# Mutating a minibinder against ketohexokinase

The target was ketohexokinase from Sordariomycetes.

Target sequence: MLRGIGSPQDADTMKHLILVGACYLDTILNVPRYPEEDAKLRATGVKVRRGGNCPNSLEVLQQLLGEREHLRLYLVSCLPDRASPAAERVLASFGADSKVDFRHCIYRQGHAEAASSYIIRSHRSGSRTIVNYNDLPEMTATEFARIVASFGPDGDTWWHFEVRSTDT

Starting binder sequence: MIEVYASKNFVSVKVGPDSSDIFKKLIEKYEKKSEELGLDDSLQAFINFIVDFAKENDIEIYEDDD

The predicted pose of the binder on its target:
């Protein structure tokens, strides 16, 4: 029988916010103008950043919310091989002191690349041309079921799934 | 209680502590149906199933107009 002074039953319930979606590594090349097919240009700048709607949301949430004793943040994503530089870069992008829990990410052995975007930004036109690459096997419902089973009856779970656009 | 919020790019499923078993059984129902009918075992297909199941069985659904 719990008896908390100034601590109602809801205050003791662990809350889990689980964001399920893809992590991207974006390589952005700045060019003076968009190259013609077969052309050769020199980029004036390059930037690599970690993207994806769910990881971006988690990065902002962990900064805004800070550490809370009764709220845990989770990323659930398919990532390349755990030992790959790409997986390390994704995880490191949240910071060394991140409170985001990554224990339920799935690491695809034999895959070296994260979901990736290669972006050409043209100064002359302001255009952004994007080529995506992702050969990571999608998470299966069976794999997701095992993740759900790891959350017992002892708290609220709020699942936020990024869904694929219907644009093929 | 289980609450489902559906929008163009996201689906949110809020599962209260009293509904953990129901959510797990819903996943098991999808897995069984997927094996029996040879359906796509992707997470996306399961998410679509959750939304449809919630509509058919009076589970609360909130749709985003945006």
């Amino acid at each position: 029988m719990l008896r908390g002074i100034g601590s109602p039953q809801d205050a003791d319930t662990m809350k889990h916010l689980i964001l399920v979606g893809a992590c991207y590594l974006d390589t952005i090349l700045n060019v003076p103008r968009y190259p013609e097919e077969d052309a050769k240009l020199r980029a004036t700048g390059v930037k690599v950043r970690r993207g994806g709607n769910c990881p971006n949301s988690l990065e902002v949430l962990q900064q805004l919310l800070g550490e809370r004793e009764h709220l845990r943040l989770y990323l659930v994503s398919c990532l390349p091989d755990r030992a790959s530089p790409a997986a390390e870069r994704v995880l490191a992008s949240f910071g060394a002191d991140s409170k985001v829990d990554f224990r339920h990410c799935i690491y695809r052995q034999g895959h070296a690349e994260a979901a990736s975007s290669y972006i050409i930004r043209s100064h002359r036109s302001g255009s952004r041309t994007i080529v995506n690459y992702n050969d990571l096997p999608e998470m299966t419902a069976t794999e997701f079921a095992r993740i759900v089973a790891s959350f017992g009856p002892d708290g609220d779970t709020w699942w936020h799934f990024e869904v694929r656009s219907t644009d093929t | 209680m289980i609450e489902v919020y559906a929008s163009k790019n996201f689906v949110s499923v809020k599962v209260g502590p009293d509904s953990s078993d129901i959510f797990k059984k819903l996943i098991e129902k999808y897995e069984k149906k997927s094996e029996e009918l040879g359906l796509d075992d992707s997470l996306q297909a399961f998410i679509n199933f959750i939304v449809d199941f919630a509509k058919e069985n009076d589970i609360e659904i909130y749709e985003d107009d945006d």

All structures and effects on binding described here were computational predictions, not measurements.

## Phe23Tyr

Phe23, in the binder's first helix, rested against target Val148 and Trp159. For the Phe23Tyr variant, predicted affinity declined. Tyrosine kept the same partners, so the contacts did not explain the loss, though its hydroxyl may have been costly to bury among nonpolar groups.

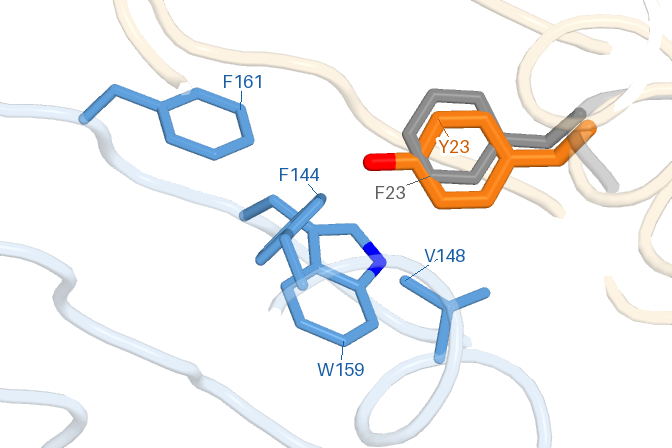
Phe23Tyr near target Val148 and Trp159, with the old side chain gray, the new one orange and target residues blue. The close-ups each come from a single predicted structure, whose polar contacts are dashed; the text counts only contacts that most of the models share.

## Phe23Ala

The same ring, lying against target Val148 and Trp159, was cut back to a methyl group by Phe23Ala. The computed outcome was a decline in binding. Alanine made no lasting target contact, and binder Lys24 lost its hold on target Val148 and Phe151. The ring probably filled space that alanine left empty.

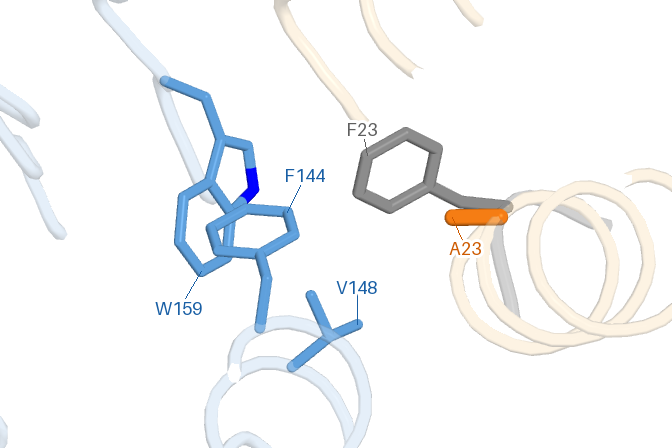
Phe23Ala with target Phe144, Val148 and Trp159.

## Val11Ala, Ser20His and Phe23Ile

Val11, in the binder's second strand, paired its backbone with target Phe161 and touched target Val163. In the first helix, Ser20 met target Pro153, and Phe23 met target Val148 and Trp159.

Predicted binding was sharply down. The binder shifted, and its strand slipped by two residues: Ala11 now paired with target Val163, and Val13 with target Phe161. His20 stayed against target Pro153, while Ile23 traded target Trp159 for Phe161. Smaller side chains at 11 and 23 may have allowed the slip, but no one mutation could be blamed.

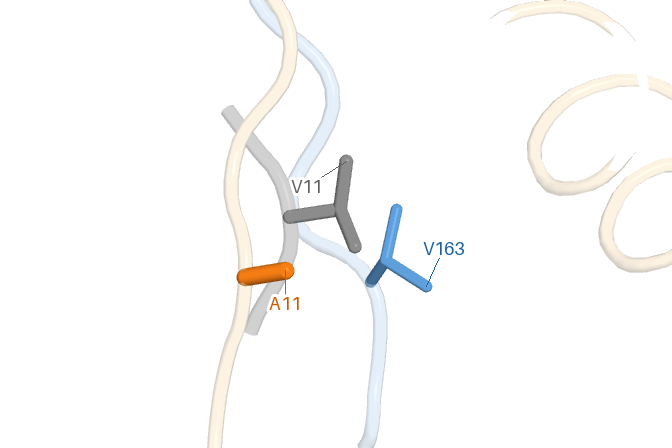
Val11Ala near target Val163, with the old binder overlaid on the new pose.

## Val11Met

Binder Val11 hydrogen-bonded through its backbone to target Phe161 and leaned on target Val163. With Val11Met, modelled affinity fell steeply. The backbone pairing survived, but methionine lay against Phe161 instead of Val163, and binder Ile47 also lost Val163. Valine's compact, branched shape, which favors strands, probably fitted this cluster better.

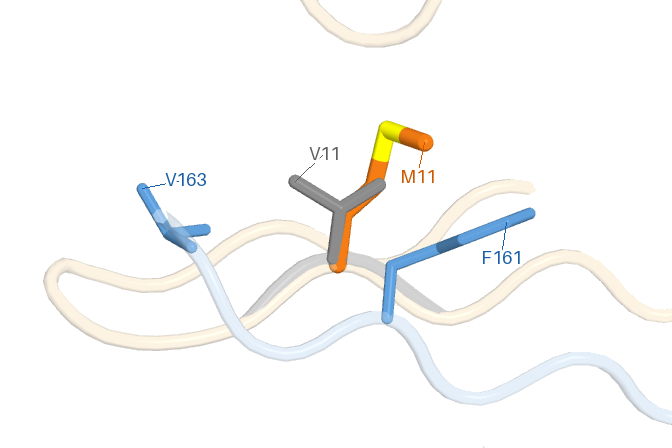
Val11Met with target Phe161 and Val163.

## Phe10Val, Ser20Ala and Ile47Arg

Phe10, on the binder's second strand, covered target Asn53, His160 and Glu162. Binder Ser20 touched target Pro153, and Ile47, in the second helix, touched target Phe161 and Val163.

The expected result was weaker binding. Of these partners, Val10 kept only His160, Ala20 kept Pro153, and Arg47 kept only Val163. Losing a broad ring and bringing charge to a nonpolar patch were both plausible causes.

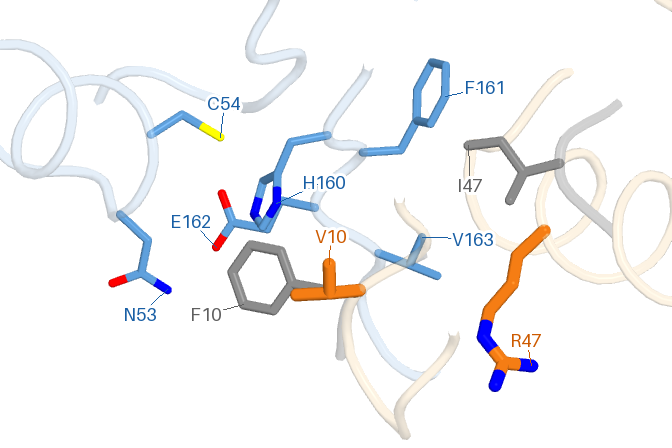
Phe10Val and Ile47Arg with target Asn53, His160, Phe161, Glu162 and Val163.

## Val13Ile, Ser20Ala and Leu43Arg

Binder Val13 paired with the backbone of target Trp159 and touched target Phe161, while Ser20 met target Pro153. Leu43, in the binder's second helix, nestled among target Met139, Phe144 and Phe161 and made a backbone hydrogen bond to Met139.

The prediction was for much weaker binding. Ile13 and Ala20 kept their partners, but Arg43 abandoned leucine's, reaching target Val20 and the backbone of target Glu162. It also came close to target Arg164. Lost hydrophobic packing and charge repulsion made Arg43 the likeliest culprit, although it was not tested alone.

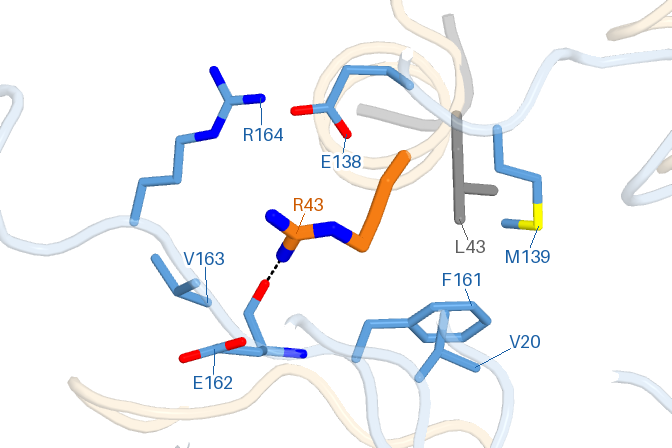
Leu43Arg with target Val20, Met139, Phe161, Glu162 and Arg164.

## Leu43Phe

Binder Leu43 occupied the pocket formed by target Met139, Phe144 and Phe161. For the Leu43Phe variant, predicted affinity dropped heavily. The ring kept those partners and added target Val20 and Glu138, but binder Gln44 lost its packing with target Arg164, and binder Ile47 with target Val163. The bulkier residue may have pushed the rest of its helix away.

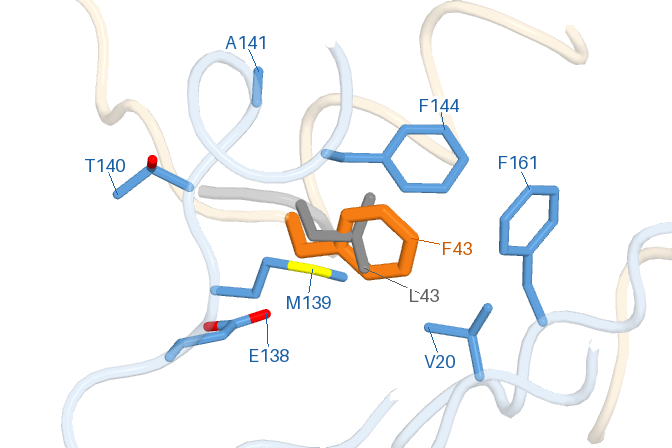
Leu43Phe with target Val20, Glu138, Met139, Phe144 and Phe161.

## Asp41Leu

Asp41, in the loop before the binder's second helix, hydrogen-bonded to target Thr142 and, backbone to backbone, to target Ala141. Asp41Leu brought a large decline in computed binding. Only the backbone bond remained, and binder Leu43 and Ile47 lost target Phe161 and Val163, respectively. A polar side chain here probably helped seat the helix.

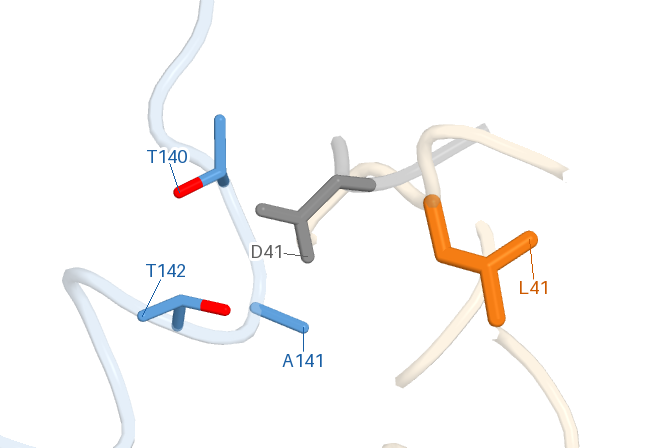
Asp41Leu with target Thr140, Ala141 and Thr142.

## Ser12Asp

Ser12, on the binder's second strand, hydrogen-bonded to target His160. With Ser12Asp, predicted binding was up. Aspartate lay against both target Trp158 and His160 and hydrogen-bonded to each, while binder Phe23 gained target Phe144. The carboxylate probably suited this spot because it could accept hydrogen bonds from both rings' NH groups. This variant replaced the starting binder as the parent.

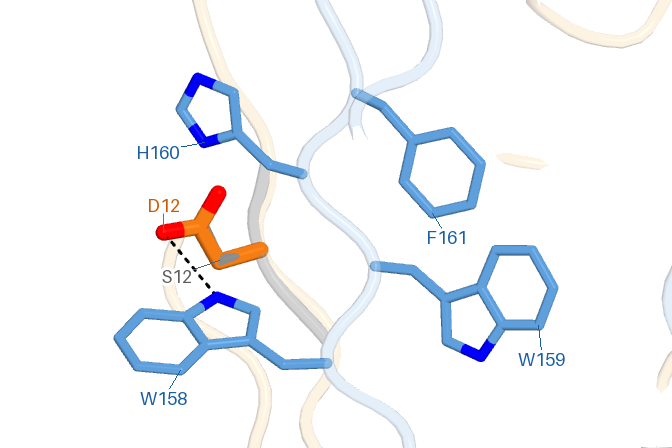
Ser12Asp with target Trp158 and His160.

## Ser42Trp

Binder loop residue Ser42 only grazed target residues Glu138 to Ala141. For the Ser42Trp variant, modelled affinity declined. Tryptophan settled against target Met139 and Phe144 and hydrogen-bonded to the Met139 backbone. However, binder Phe10 lost target Asn53 and Glu162, and binder Val11 lost target Val163. Making room for the ring seemed to cost more than it returned.

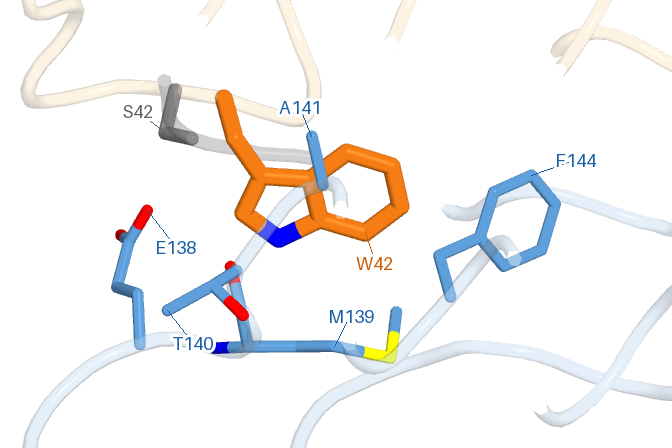
Ser42Trp with target Glu138, Met139 and Phe144.

## Asp66Asn

Asp66, at the binder's C-terminus, had no stable contact with the target. The computed outcome of Asp66Asn was essentially no change in binding. Asparagine also stayed clear of the target, so the charge here probably mattered little. The parent was kept.

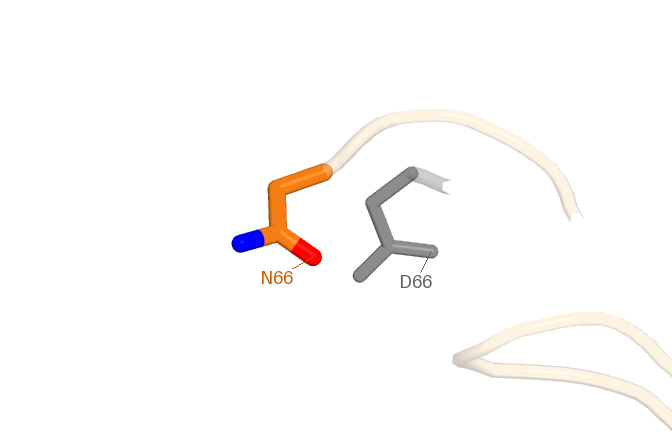
Asp66Asn, with no target residue near enough to draw.

## Val15Gly, Glu31Ile and Ile47Lys

Binder Val15 paired with the backbone of target Thr157. Glu31, in the binder's first helix, hydrogen-bonded to target Thr142, and Ile47 touched target Phe161 and Val163.

Predicted binding was far down. Gly15 kept its pairing, Ile31 exchanged its hydrogen bond for contact with target Ala141, and Lys47 lost Val163 while bonding to the backbone of target Glu162. Glycine may have loosened the strand, and lysine, like arginine earlier, may have suited the nonpolar patch poorly. Their effects could not be separated.

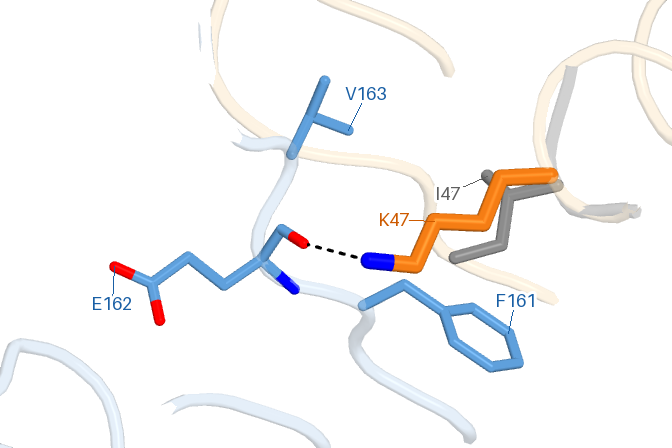
Ile47Lys with target Phe161, Glu162 and Val163.

## Lys14Arg, Ser42Thr and Leu43Phe

Lys14, on the binder's second strand, lay along target Trp158. Binder Ser42 skimmed the target loop around Met139, and Leu43 sat among target Met139, Phe144 and Phe161.

Modelled affinity declined greatly. Arg14 kept Trp158, Thr42 stayed peripheral, and Phe43 again reached target Val20 and Glu138. Binder Phe10 lost target Asn53, and binder Pro17 lost target Gly155. Leu43Phe had caused a large predicted drop alone and could have accounted for this one.

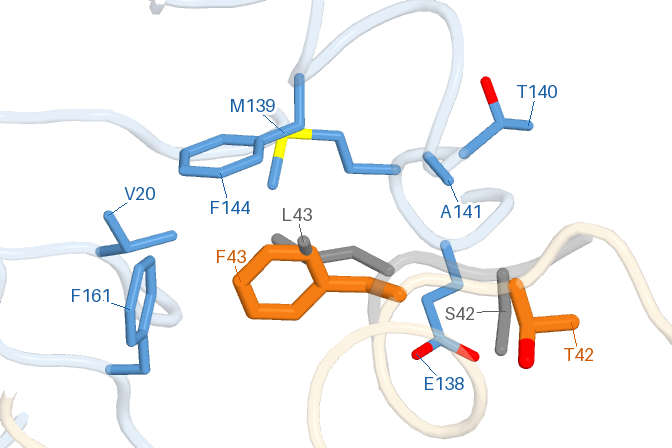
Leu43Phe and Ser42Thr with target Val20, Glu138, Met139, Phe144 and Phe161.

## Asn9Ala, Ile27Thr and Leu43Phe

Binder loop residue Asn9 made a backbone hydrogen bond to target Val163. Ile27, in the first helix, faced target Phe144, Ala145 and Val148, and Leu43 filled its pocket by target Met139.

The result was a steep decline in expected binding. Ala9 and Thr27 retained their contacts and Phe43 added target Val20, but binder Val11 lost target Val163. Crowding by Phe43 was again a likely cause, masking whatever the other mutations did.

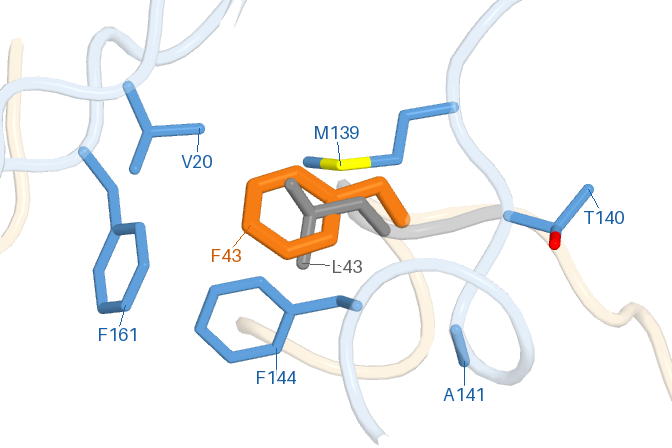
Leu43Phe with target Val20, Met139, Phe144 and Phe161.

## Glu31Pro

Binder Glu31 hydrogen-bonded to target Thr142. With Glu31Pro, predicted binding was about flat, and the parent stayed. Proline only brushed Thr142, and binder Phe23 lost target Phe144. The glutamate's hydrogen bond thus seemed dispensable, although proline usually strains a helix and this tolerance deserved caution.

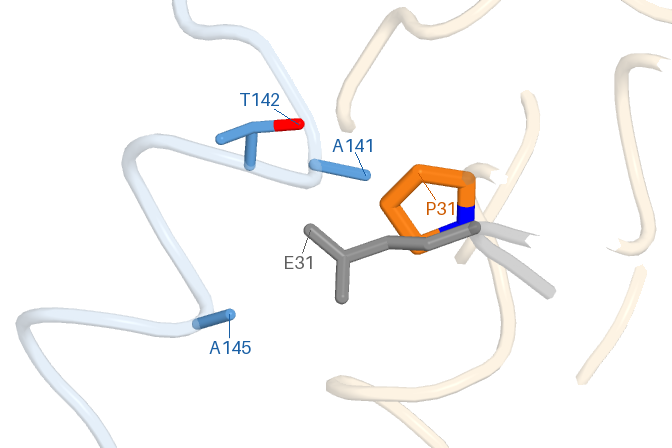
Glu31Pro with target Ala141, Thr142 and Ala145.

## Ser20Gln, Glu31Leu and Asp41Asn

In the current parent, Ser20 made only glancing contact with target Pro153, and Glu31 hydrogen-bonded to target Thr142. Binder Asp41 touched target Thr140 and paired with the backbone of target Ala141.

For this variant, predicted affinity improved. Gln20 lay against Pro153 and hydrogen-bonded to target Thr157 and the backbone of target Gly155. Leu31 covered Ala141 and Thr142, while Asn41 kept the backbone pairing and hydrogen-bonded to Thr142. Glutamine's reach, leucine's nonpolar surface and asparagine's amide could each have helped, but none was tested alone. All three were carried into the new parent.

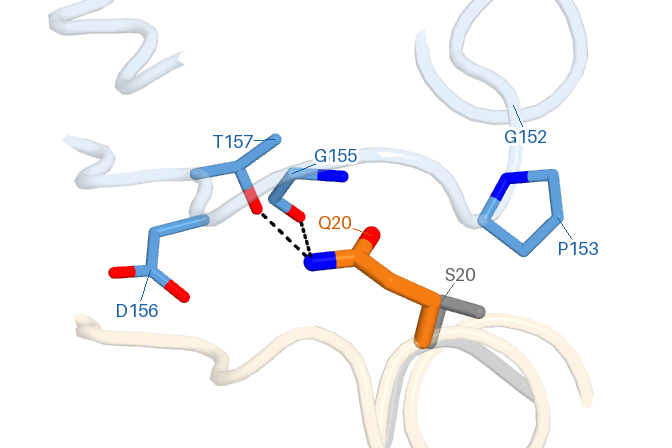
Ser20Gln with target Pro153, Gly155 and Thr157.

## Phe46Ile

Phe46, in the binder's second helix, touched target Phe144. Phe46Ile left computed binding roughly unchanged and was not adopted. Isoleucine kept Phe144 and added target Ala141, while binder Gln44 lost its packing with target Arg164. This site apparently did not need an aromatic ring.

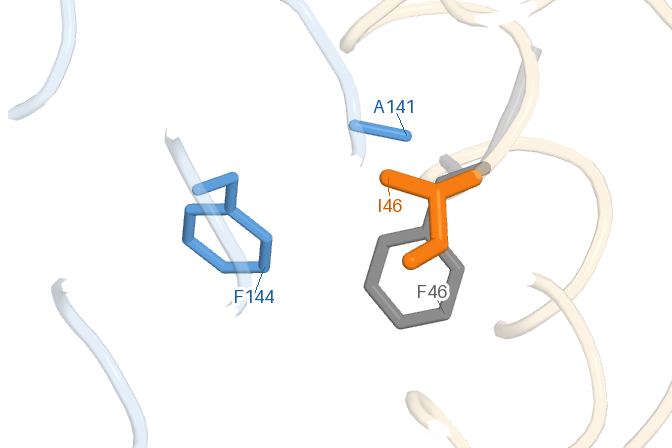
Phe46Ile with target Ala141 and Phe144.

## Ala6Val, Gly16Ser and Ile27Val

Ala6, in the binder's first strand, had no persistent target contact. Binder loop residue Gly16 grazed target Gly155 and Asp156, and Ile27 faced target Phe144, Ala145 and Val148.

Predicted binding stayed about level, so the parent was retained. Val6 remained away from the target and Ser16 stayed marginal, while Val27 lost Val148. Binder Phe23 gained target Phe144, and binder Gln20 exchanged its bond to target Gly155 for contact with target Gly152. Small gains and losses may have cancelled.

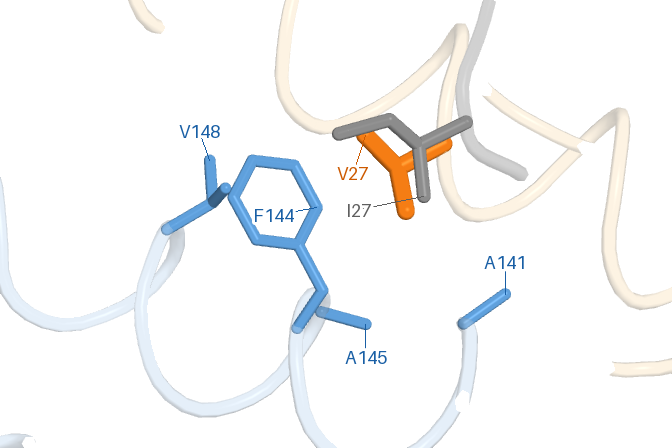
Ile27Val with target Phe144, Ala145 and Val148.

## The resulting design

The best design carried Ser12Asp, Ser20Gln, Glu31Leu and Asp41Asn. It had a confidently modelled interface and was predicted to bind far better than the starting binder.

Final binder sequence: MIEVYASKNFVDVKVGPDSQDIFKKLIEKYLKKSEELGLDNSLQAFINFIVDFAKENDIEIYEDDD

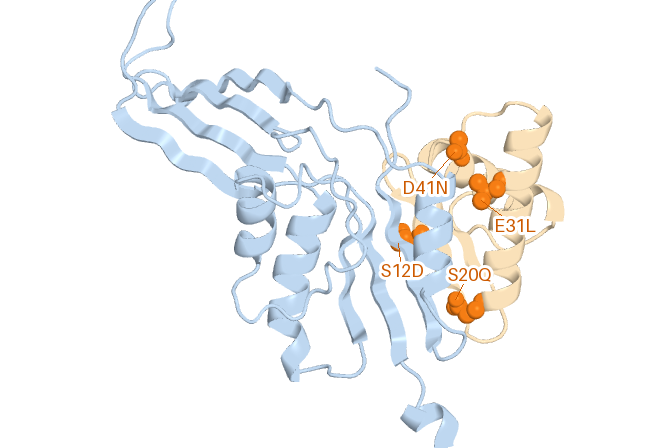
The final complex, with the target pale blue, the binder pale orange and the side chains changed from the start as orange spheres.

## What the predictions favored

The predictions favored a binder strand paired with target Thr157 to Val163 through the backbones of binder residues 9, 11, 13 and 15. Along it, compact valine at 11 suited target Val163, and aspartate at 12 bridged target Trp158 and His160, giving the only gain traced to a single mutation. The best design also kept Phe10 over target Asn53, His160 and Glu162.

Beside the strand, the target's nonpolar surface of Met139, Phe144, Val148, Trp159, Phe161 and Val163 favored closely fitted hydrophobic side chains: phenylalanine at binder position 23, leucine at 43 and probably isoleucine at 47. Positions 27 and 46 appeared to tolerate somewhat smaller ones. At the edges, Gln20, Leu31 and Asn41 were favored as a set, engaging target Pro153 to Thr157 on one side and Ala141 and Thr142 on the other.

The predictions argued against methionine at binder position 11, tyrosine or alanine at 23, leucine at 41 and large rings at 42 or 43. Positive charge at 43 or 47 also looked unfavorable, though it was tried only alongside other mutations. New contacts did not ensure better predicted binding when they came at the expense of existing packing.